The binder covered a largely greasy surface on the Restriction endonuclease type IV Mrr domain-containing protein from Candidatus Aenigmatarchaeota archaeon. Isoleucines and leucines from several target helices lined most of it, with a tryptophan and a few polar and charged residues around them. The binder was a small helical protein of 86 residues. All structures here were modelled, and whether a change helped or hurt binding was likewise a computed prediction that no experiment has checked.

Target sequence: MIDLEKIKQRILAGEEIEEILKEIDWKEFEELVASILEQHDFSCVIHFKFKTKRFYEIDVLAAKNNIILAIDCKKWKRGRYKKTGLKYAVEAQEERVKELKKFLRVNKLLAEKLRLKGKLYFLPLIITWFEEDLLKFNKTFIVPIWKFNQFLLSISDYV

Starting binder sequence: MSPEQEKYAKEFEKLAAEYRADAANVPDEKLYDLAKIVAKATGKPEKTVEKWVSTALGFGQRTLLPAGTVIFTLDVLEEAIEQARQ

Predicted structure:
């Protein structure tokens, strides 16, 4: 269990965020991402698997008000992610969204479960542990976990 | 704590109560705005208090739900004021 009183005192003593985070046990990053989404009233599925031309897996699939977030979670604790690697991750996520659109056109049960009516807005996302130099590529935003709440508060600006 | 510092501490307490009541919907900007008030209440540099807010938000956004993140950030600032009263 995280001792919030101890963390509070360490913050007031001027410790850097990275030193404080070393004590956190990151077993389920995708569950943290989904919990934040659920606080914003999104319905979430973790490790959503579907098949079109082959099997695909989306780390977190979230839906609210015809906005569908397809999220890839990158939980590296330390180090700079090369721009080429992020561009590859974006291209892979955008392929998953392209195939998800095809899947939803023929899967009435999922569309009914998510209460999808009218025009759908698909937003591919990458959520990272630390802020990266690349913040957007093609149609995909790259958002560090600590800015994710703010991103969701402003979600209408991105659709 | 001087009478002027106590005036700013009470201003903080009023805003903090308002933000706690609707914590899930408080944007980060509002919490950074509080840094100015807390700096005046505590006699600490504004940049020092801004760093506390930034670190508390970074921690909370990785470990707590949105309402909990706001509440924790307010708790950090409240503690700084209580320490200044000692």
């Amino acid at each position: 269990m995280i001792d919030l009183e101890k963390i509070k005192q360490r913050i007031l003593a001027g410790e850097e965020i990275e030193e404080i985070l070393k004590e956190i046990d990151w077993k389920e990053f995708e569950e943290l991402v989904a919990s934040i989404l659920e606080q914003h009233d999104f319905s979430c599925v973790i490790h959503f698997k579907f098949k079109t031309k082959r099997f695909y897996e989306i780390d977190v699939l979230a839906a609210k008000n015809n906005i569908i977030l397809a999220i890839d979670c990158k939980k590296w604790k330390r180090g700079r992610y090369k721009k080429t690697g992020l561009k590859y991750a974006v291209e892979a996520q955008e392929e998953r969204v392209k195939e998800l659109k095809k899947f939803l056109r023929v899967n009435k049960l999922l569309a009914e479960k998510l209460r999808l009516k009218g025009k759908l807005y698909f937003l591919p996302l990458i959520i990272t542990w630390f802020e990266e130099d690349l913040l957007k590529f093609n149609k995909t935003f790259i958002v560090p976990i600590w800015k994710f709440n703010q991103f969701l508060l402003s979600i209408s600006d991105y659709v | 704590m001087s009478p002027e510092q106590e005036k700013y501490a009470k201003e903080f307490e009023k805003l903090a109560a308002e933000y706690r009541a609707d914590a899930a919907n408080v944007p980060d900007e509002k919490l950074y705005d509080l840094a100015k008030i807390v700096a005046k209440a505590t006699g600490k540099p504004e940049k020092t208090v801004e760093k506390w807010v930034s670190t508390a938000l970074g921690f909370g956004q990785r470990t707590l739900l949105p309402a909990g993140t706001v509440i924790f950030t307010l708790d950090v600032l409240e503690e700084a004021i209580e320490q200044a009263r000692q």

In the starting model, the binder's helix 3 supplied most of the interface. Its Phe59 lay against the target's Ile2, Leu4, Ile7 and Ile20, Trp52 covered Ile11 and Leu12, and Arg62 reached Trp129 and Trp146. On helix 4, the binder's Phe72 and Val76 added apolar contacts, while Glu79 formed a salt bridge with the target's Lys8. Each variant below was built on the best design so far and compared with it.

### Variant 1: P27K/F59R/D75T

Three replacements were made together in the starting design. Pro27, in a loop, had no lasting contact with the target, and Asp75, on helix 4, only brushed the target's Lys8. Phe59, on helix 3, filled the apolar patch formed by Ile2, Leu4, Ile7 and Ile20.

The variant ranked far lower, so the starting design was kept. The model no longer placed the binder reliably, leaving no new contacts to interpret. A charged arginine probably suited that greasy patch poorly, but the three replacements were not separated.

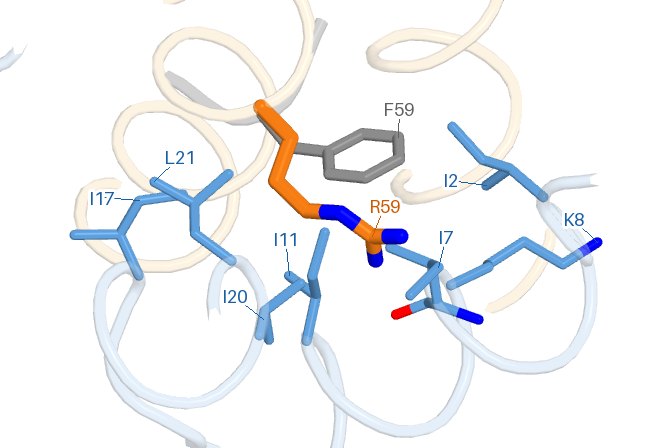
Close-up of F59R, with the variant laid onto the earlier design's pose; the old side chain is gray, the new one orange, and the target's residues, including Ile2, Ile7 and Ile20, are blue. Throughout, dashed lines are the polar contacts of just the one model drawn; the text counts only contacts that most of the models share.

### Variant 2: G58I

Gly58 sat in the middle of helix 3 and, having no side chain, made only slight contact with the target's Ile17.

This replacement was predicted to be beneficial, and the variant became the best design so far. The new Ile58 lay against the target's Leu21 and Ile36. The binder also shifted, bringing its Tyr32 onto Gln150 and Leu153 while Phe59 gave up Leu4 and Arg62 gave up Leu21. A likely reason is that an apolar side chain now covered apolar target surface that glycine had left open.

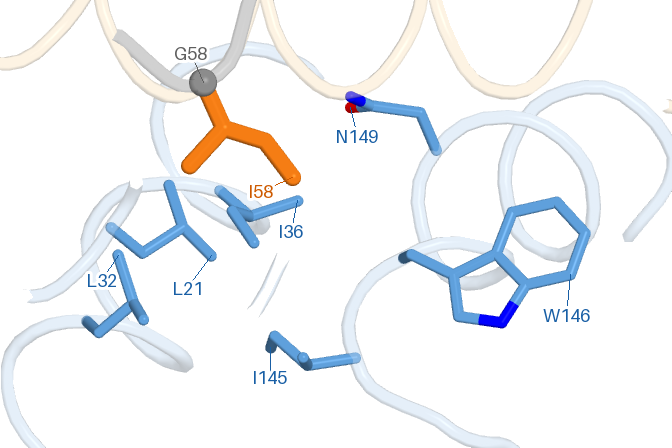
Close-up of G58I, with the old binder laid onto the new pose, near the target's Leu21, Ile36 and Trp146.

### Variant 3: A56R

Ala56, also on helix 3, lightly touched the target's Ile11.

With arginine there, the variant ranked lower, and the best design so far was unchanged. Arg56 found no stable partner on the target. Nearby, the binder's Trp52 lost its hydrogen bond to the backbone of Ile11 and its packing on Leu12, and Gln61 lost a hydrogen bond to the backbone of Ser35. Lys51 gained a salt bridge with the target's Glu18. Arginine was probably too large and too polar for a place beside an isoleucine.

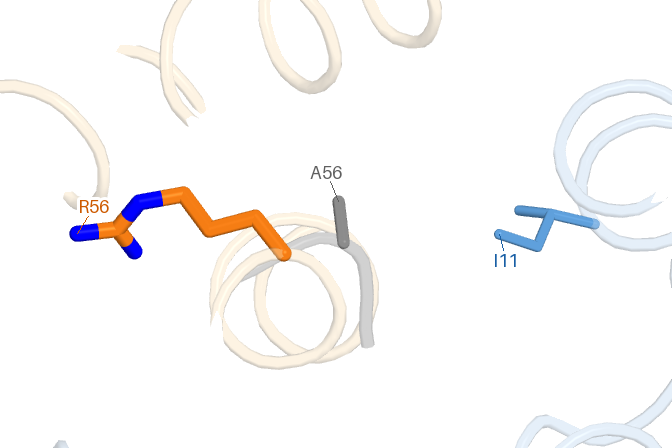
Close-up of A56R beside the target's Ile11.

### Variant 4: I58R

Here the isoleucine at position 58, which rested on the target's Leu21 and Ile36, was replaced with arginine.

The predicted effect was strongly deleterious; the variant ranked far lower and was not carried forward. No dependable placement of the complex emerged, so any new contacts are unknown. Because this was a single replacement, the loss can be assigned to it. Putting a positive charge among apolar target residues is the likely cause.

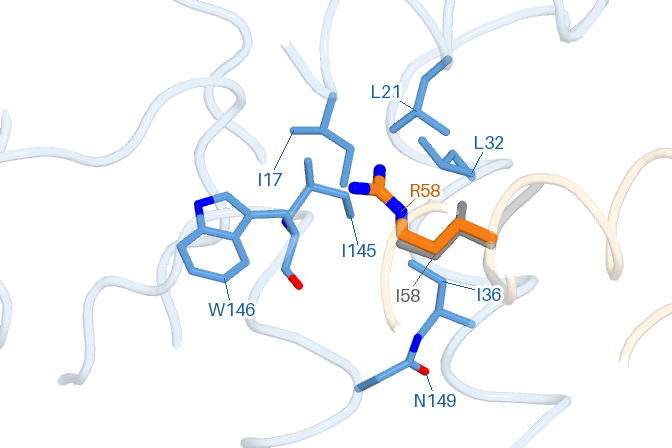
Close-up of I58R, with the variant laid onto the earlier design's pose, near the target's Leu21, Ile36 and Trp146.

### Variant 5: Y32S/I58L

Two binder positions changed. Tyr32, on helix 2, packed against the target's Asn149, Gln150 and Leu153, while Ile58 covered Leu21 and Ile36.

Together the replacements ranked lower than the best design so far, which stood. Ser32 made no steady contact, and Leu58 turned up against Ile17 instead. The binder shifted, and contacts from its Lys51 and Ser54 to the target's Trp146 disappeared. Serine is too small to replace a tyrosine's broad aromatic surface, which may account for part of the loss, though the share due to I58L is unknown.

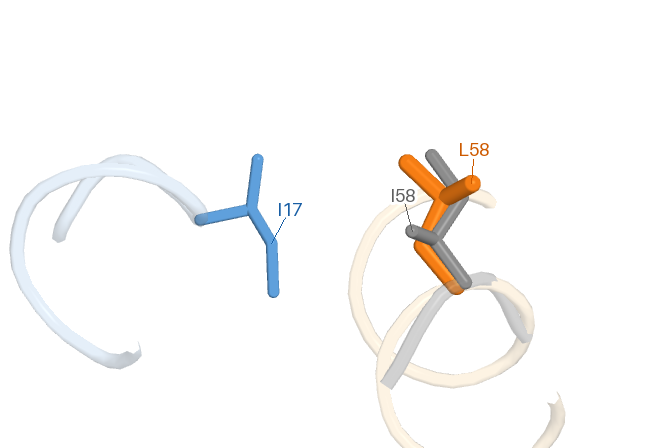
Close-up of I58L, with the old binder laid onto the new pose, near the target's Ile17.

### Variant 6: E50S

Glu50, on helix 3, made only marginal contact with the target's Gln150, and serine took its place.

The replacement was predicted to be deleterious, so the best design so far kept its glutamate. Ser50 touched Gln150 just as lightly. The one recorded loss lay elsewhere, where the binder's Gln61 no longer hydrogen-bonded to the backbone of the target's Ser35. The contacts at position 50 itself do not explain the result.

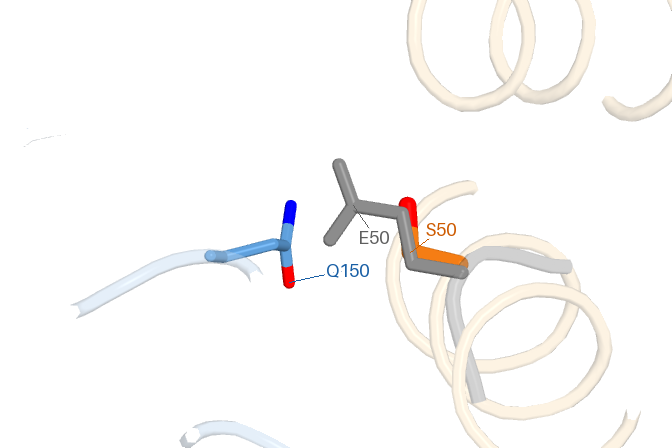
Close-up of E50S near the target's Gln150.

### Variant 7: Q61L

Gln61, toward the end of helix 3, packed on the target's Gln39 and hydrogen-bonded to the backbone of Ser35.

With leucine the variant ranked higher and became the best design so far. Leu61 packed on Ser35, Ile36 and Gln39, and the neighboring Phe59 regained contact with Leu4. The hydrogen bond was given up, but added apolar contact, notably with Ile36, probably outweighed it.

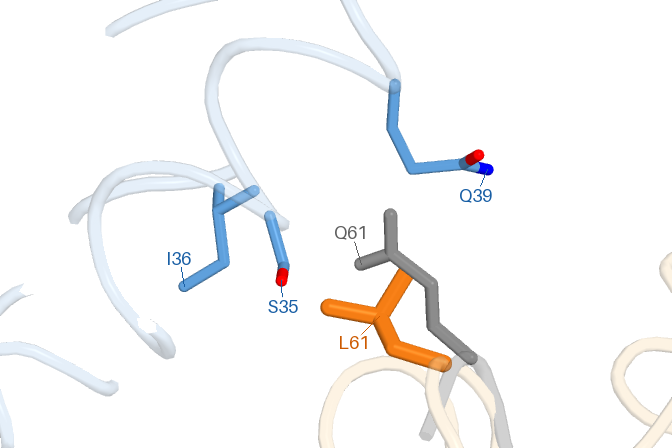
Close-up of Q61L near the target's Ser35, Ile36 and Gln39.

### Variant 8: E29I/F59G/Q83T

Glu29, on helix 2, packed on the target's Leu153. Phe59 covered Ile2, Leu4, Ile7 and Ile24, and Gln83, on helix 4, hydrogen-bonded to Gln9. All three were replaced.

This combination ranked lower and was dropped. Ile29 still packed on Leu153, but Gly59 kept only faint contacts and Thr83 had none that lasted. Hydrogen bonds from the binder's Asp28 and Tyr32 to the target's Asn149 also vanished. Removing the large aromatic ring at position 59 probably contributed, although no single replacement was tested here.

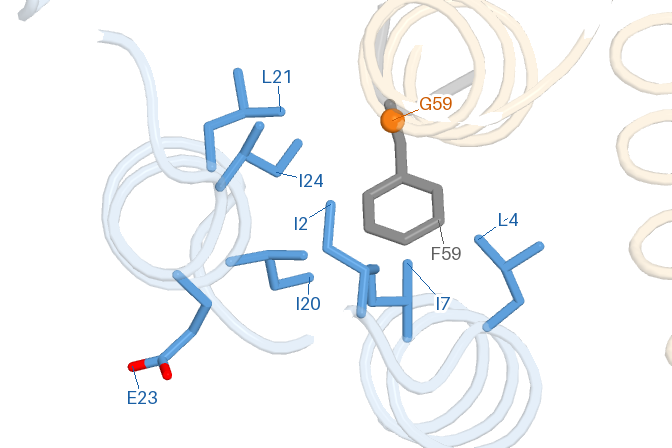
Close-up of F59G near the target's Ile2, Leu4, Ile7 and Ile24.

### Variant 9: K51L/F59P

Both positions lay on helix 3. Lys51 formed a salt bridge with the target's Glu16 and packed on Trp146, while Phe59 held the same isoleucine- and leucine-rich patch as before.

The pair was predicted to be strongly deleterious, and the best design so far remained in place. The model gave no trustworthy placement, so new contacts cannot be described. Proline fits poorly inside a helix and lacks phenylalanine's aromatic bulk, a plausible reason, but the loss of lysine's charge may also have mattered.

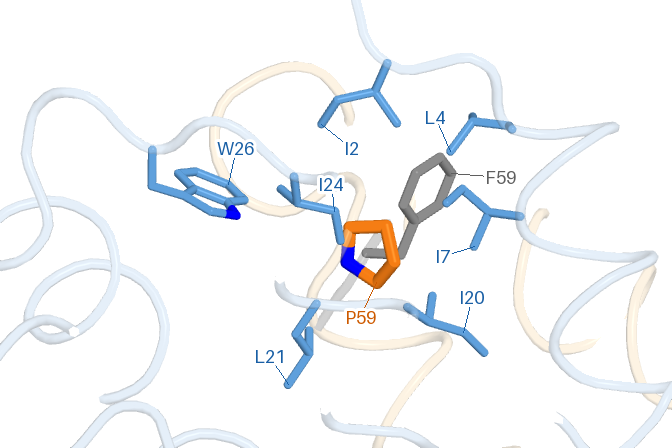
Close-up of F59P near the target's Ile2, Leu4, Ile7 and Ile24.

### Variant 10: I58E/L61P

Ile58 packed on the target's Leu21 and Ile36, and Leu61 on Ser35, Ile36 and Gln39. Glutamate and proline replaced them.

The variant ranked lower and was set aside. After a shift in the binder's position, Glu58 paired with the target's Arg78 and touched Ile17 and Trp146, and Pro61 also met Trp146. Helix 2 lost contacts with Asn149 and Leu153. The new salt bridge evidently did not make up for the lost apolar packing, though the two replacements cannot be told apart.

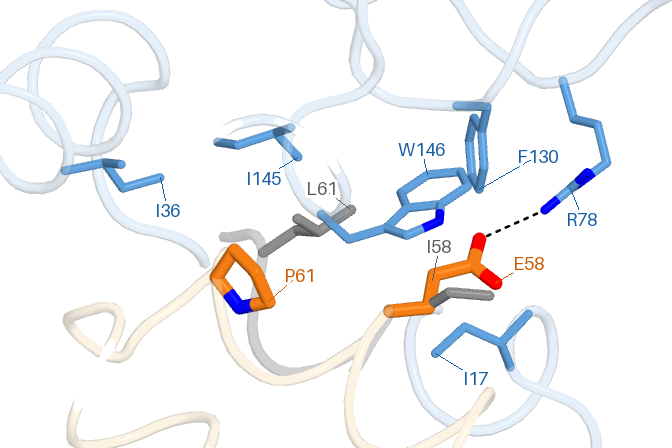
Close-up of I58E/L61P, with the old binder laid onto the new pose, near the target's Ile17, Arg78 and Trp146.

### Variant 11: E50I/F59N/L64F

Glu50 barely met the target's Gln150, Phe59 lay on Ile2, Leu4, Ile7 and Ile24, and Leu64, in the loop after helix 3, packed on Leu4.

Changing all three was predicted to be strongly deleterious, and the best design so far was retained. Asn59 reached only Ile7 and Ile24. Ile50 and Phe64 kept the contacts of their predecessors, while Asp28 and Tyr32 lost their hydrogen bonds to Asn149. Small, polar asparagine was probably a poor stand-in for phenylalanine, with the other two contributions unresolved.

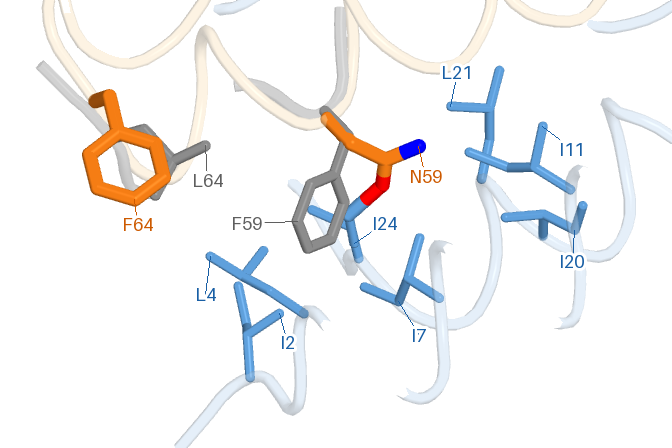
Close-up of F59N/L64F near the target's Leu4, Ile7 and Ile24.

### Variant 12: W52M/L57I/E79G

Trp52 packed on the target's Ile11 and Leu12 and hydrogen-bonded to the backbone of Ile11. Leu57 grazed Asn149. Glu79, on helix 4, held a salt bridge with Lys8, a hydrogen bond to Gln9 and packing on Leu12.

The variant ranked higher and became the best design so far. Met52 still covered Ile11 and Leu12, Ile57 touched Asn149 as lightly as before, and Gly79 scarcely met Leu12. More contacts were lost than gained, so the contacts do not explain the gain, nor can it be credited to one replacement.

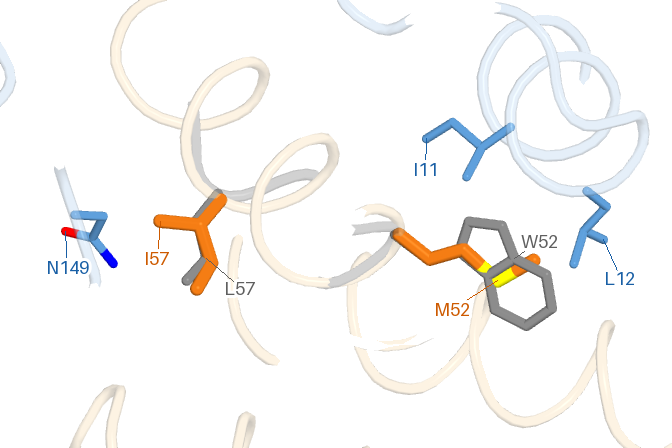
Close-up of W52M/L57I near the target's Ile11, Leu12 and Asn149.

### Variant 13: I57E/R62H/L64V

Ile57 touched the target's Asn149 slightly. Arg62 formed a salt bridge with Glu31, hydrogen-bonded to the backbone of Asp25 and packed on Ile24 and Trp26. Leu64 packed on Leu4.

The three replacements together ranked far lower, and none was kept. Glu57 gained a hydrogen bond to Asn149, but those from Asp28 and Tyr32 were lost. His62 packed on Ile2 and Ile24, and Val64 had no steady contact. The shorter histidine probably could not replace arginine's charged interactions, though the cause remains shared.

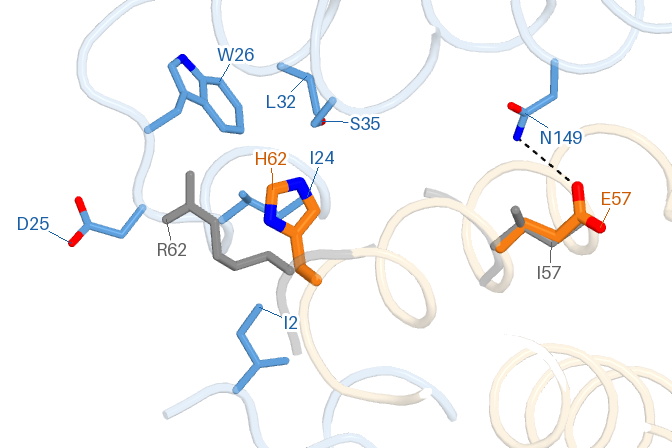
Close-up of I57E/R62H near the target's Ile24, Asp25 and Asn149.

### Variant 14: M52S/L61Q

Met52 packed on the target's Ile11 and Leu12, and Leu61 on Ser35, Ile36 and Gln39. Serine replaced the first; the second returned to the starting glutamine.

The pair was predicted to be beneficial, and this variant became the best design so far. Ser52 only skimmed Ile11, and Gln61 kept Gln39 alone. Phe59 gained Leu21 and Glu23, whereas Arg62 lost its salt bridge with Glu31. These mixed changes give no clear reason for the improvement, and neither replacement can claim it.

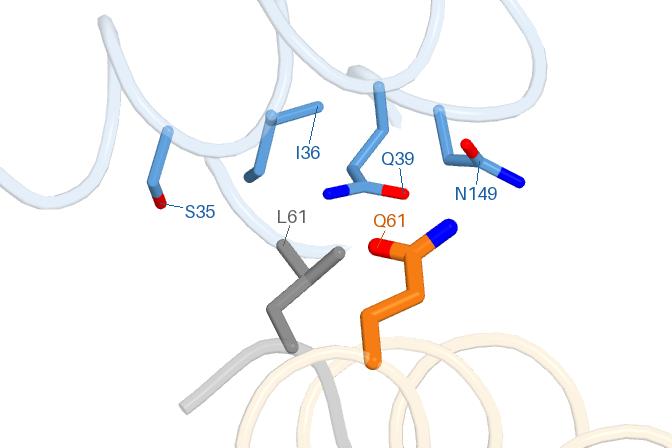
Close-up of L61Q near the target's Ser35, Ile36 and Gln39.

### Variant 15: V76A

Val76, on helix 4, packed on the target's Lys8 and Ile11.

Alanine was predicted to be essentially neutral, and the best design so far kept its valine. Ala76 made only light contact with Lys8 and Leu12. The smaller side chain remained apolar, which may be why little changed.

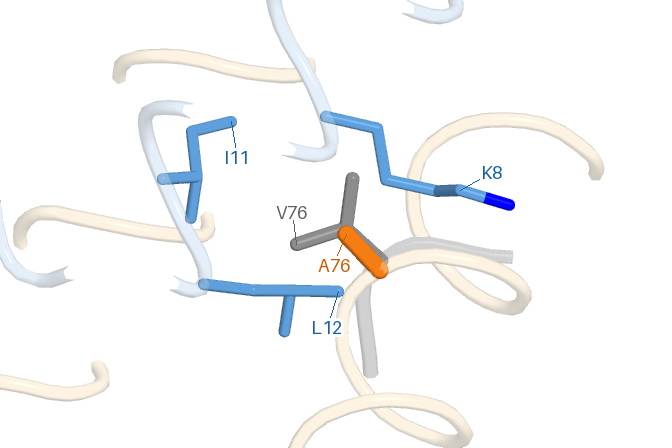
Close-up of V76A near the target's Lys8, Ile11 and Leu12.

### Variant 16: E29Q

Glu29, on helix 2, packed on the target's Leu153, and glutamine replaced it.

This single replacement ranked far lower, leaving the best design so far as it was. Gln29 had no steady contact, and the binder shifted. Asp28 and Tyr32 lost their hydrogen bonds to Asn149, although Lys51 regained its salt bridge with Glu16. The two side chains are similar in size, so the lost negative charge may matter, but no contact shows how.

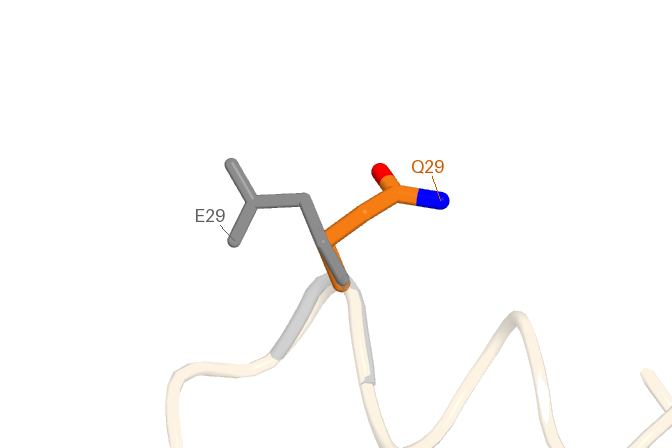
Close-up of E29Q, with the old binder laid onto the new pose; no target residue is close enough to be drawn.

### The final design

The best design overall was variant 14, predicted to rank far above the start. It differed from the starting sequence by W52S, L57I, G58I and E79G.

Final binder sequence: MSPEQEKYAKEFEKLAAEYRADAANVPDEKLYDLAKIVAKATGKPEKTVEKSVSTAIIFGQRTLLPAGTVIFTLDVLEGAIEQARQ

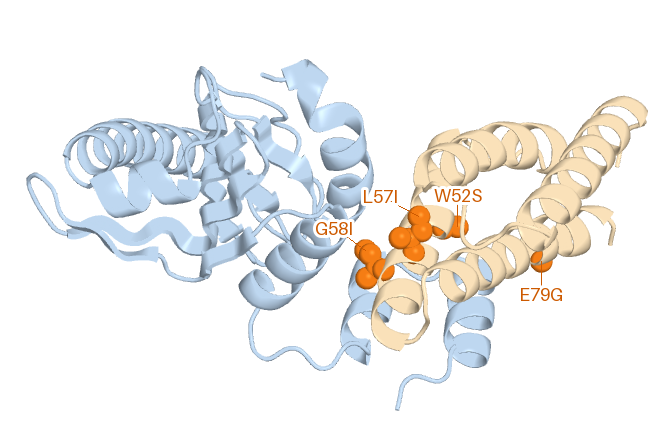
The whole final complex, with the target pale blue, the binder pale orange, and the side chains that differ from the start shown as orange spheres.

### What this target wants from a binder

The predictions favored an apolar center on helix 3. At position 58, isoleucine over the target's Leu21 and Ile36 was preferred to glycine or arginine in single replacements; leucine and glutamate also ranked lower, but alongside other changes. At position 59, a large aromatic side chain appeared to suit the patch around Ile2, Ile7 and Ile24. Arginine, glycine, proline and asparagine all ranked lower there, though never alone.

Helix 2 appeared to anchor the other edge. Glutamate was favored at position 29, and every variant that lost the hydrogen bonds from Asp28 and Tyr32 to the target's Asn149 ranked lower, an association rather than a proven cause. Glutamate was also favored at position 50, for reasons the contacts left unclear.

Other positions were more permissive. Position 76 accepted valine or alanine. Leucine improved on glutamine at position 61, yet glutamine returned in the final design together with M52S, so that preference depended on context. Serine at 52 and glycine at 79 also arrived in combinations, and their separate effects are unknown. Overall, the predictions advise against placing charge in the apolar center, arginine at position 56, or proline within helix 3, the last with less certainty because it was tested only in company.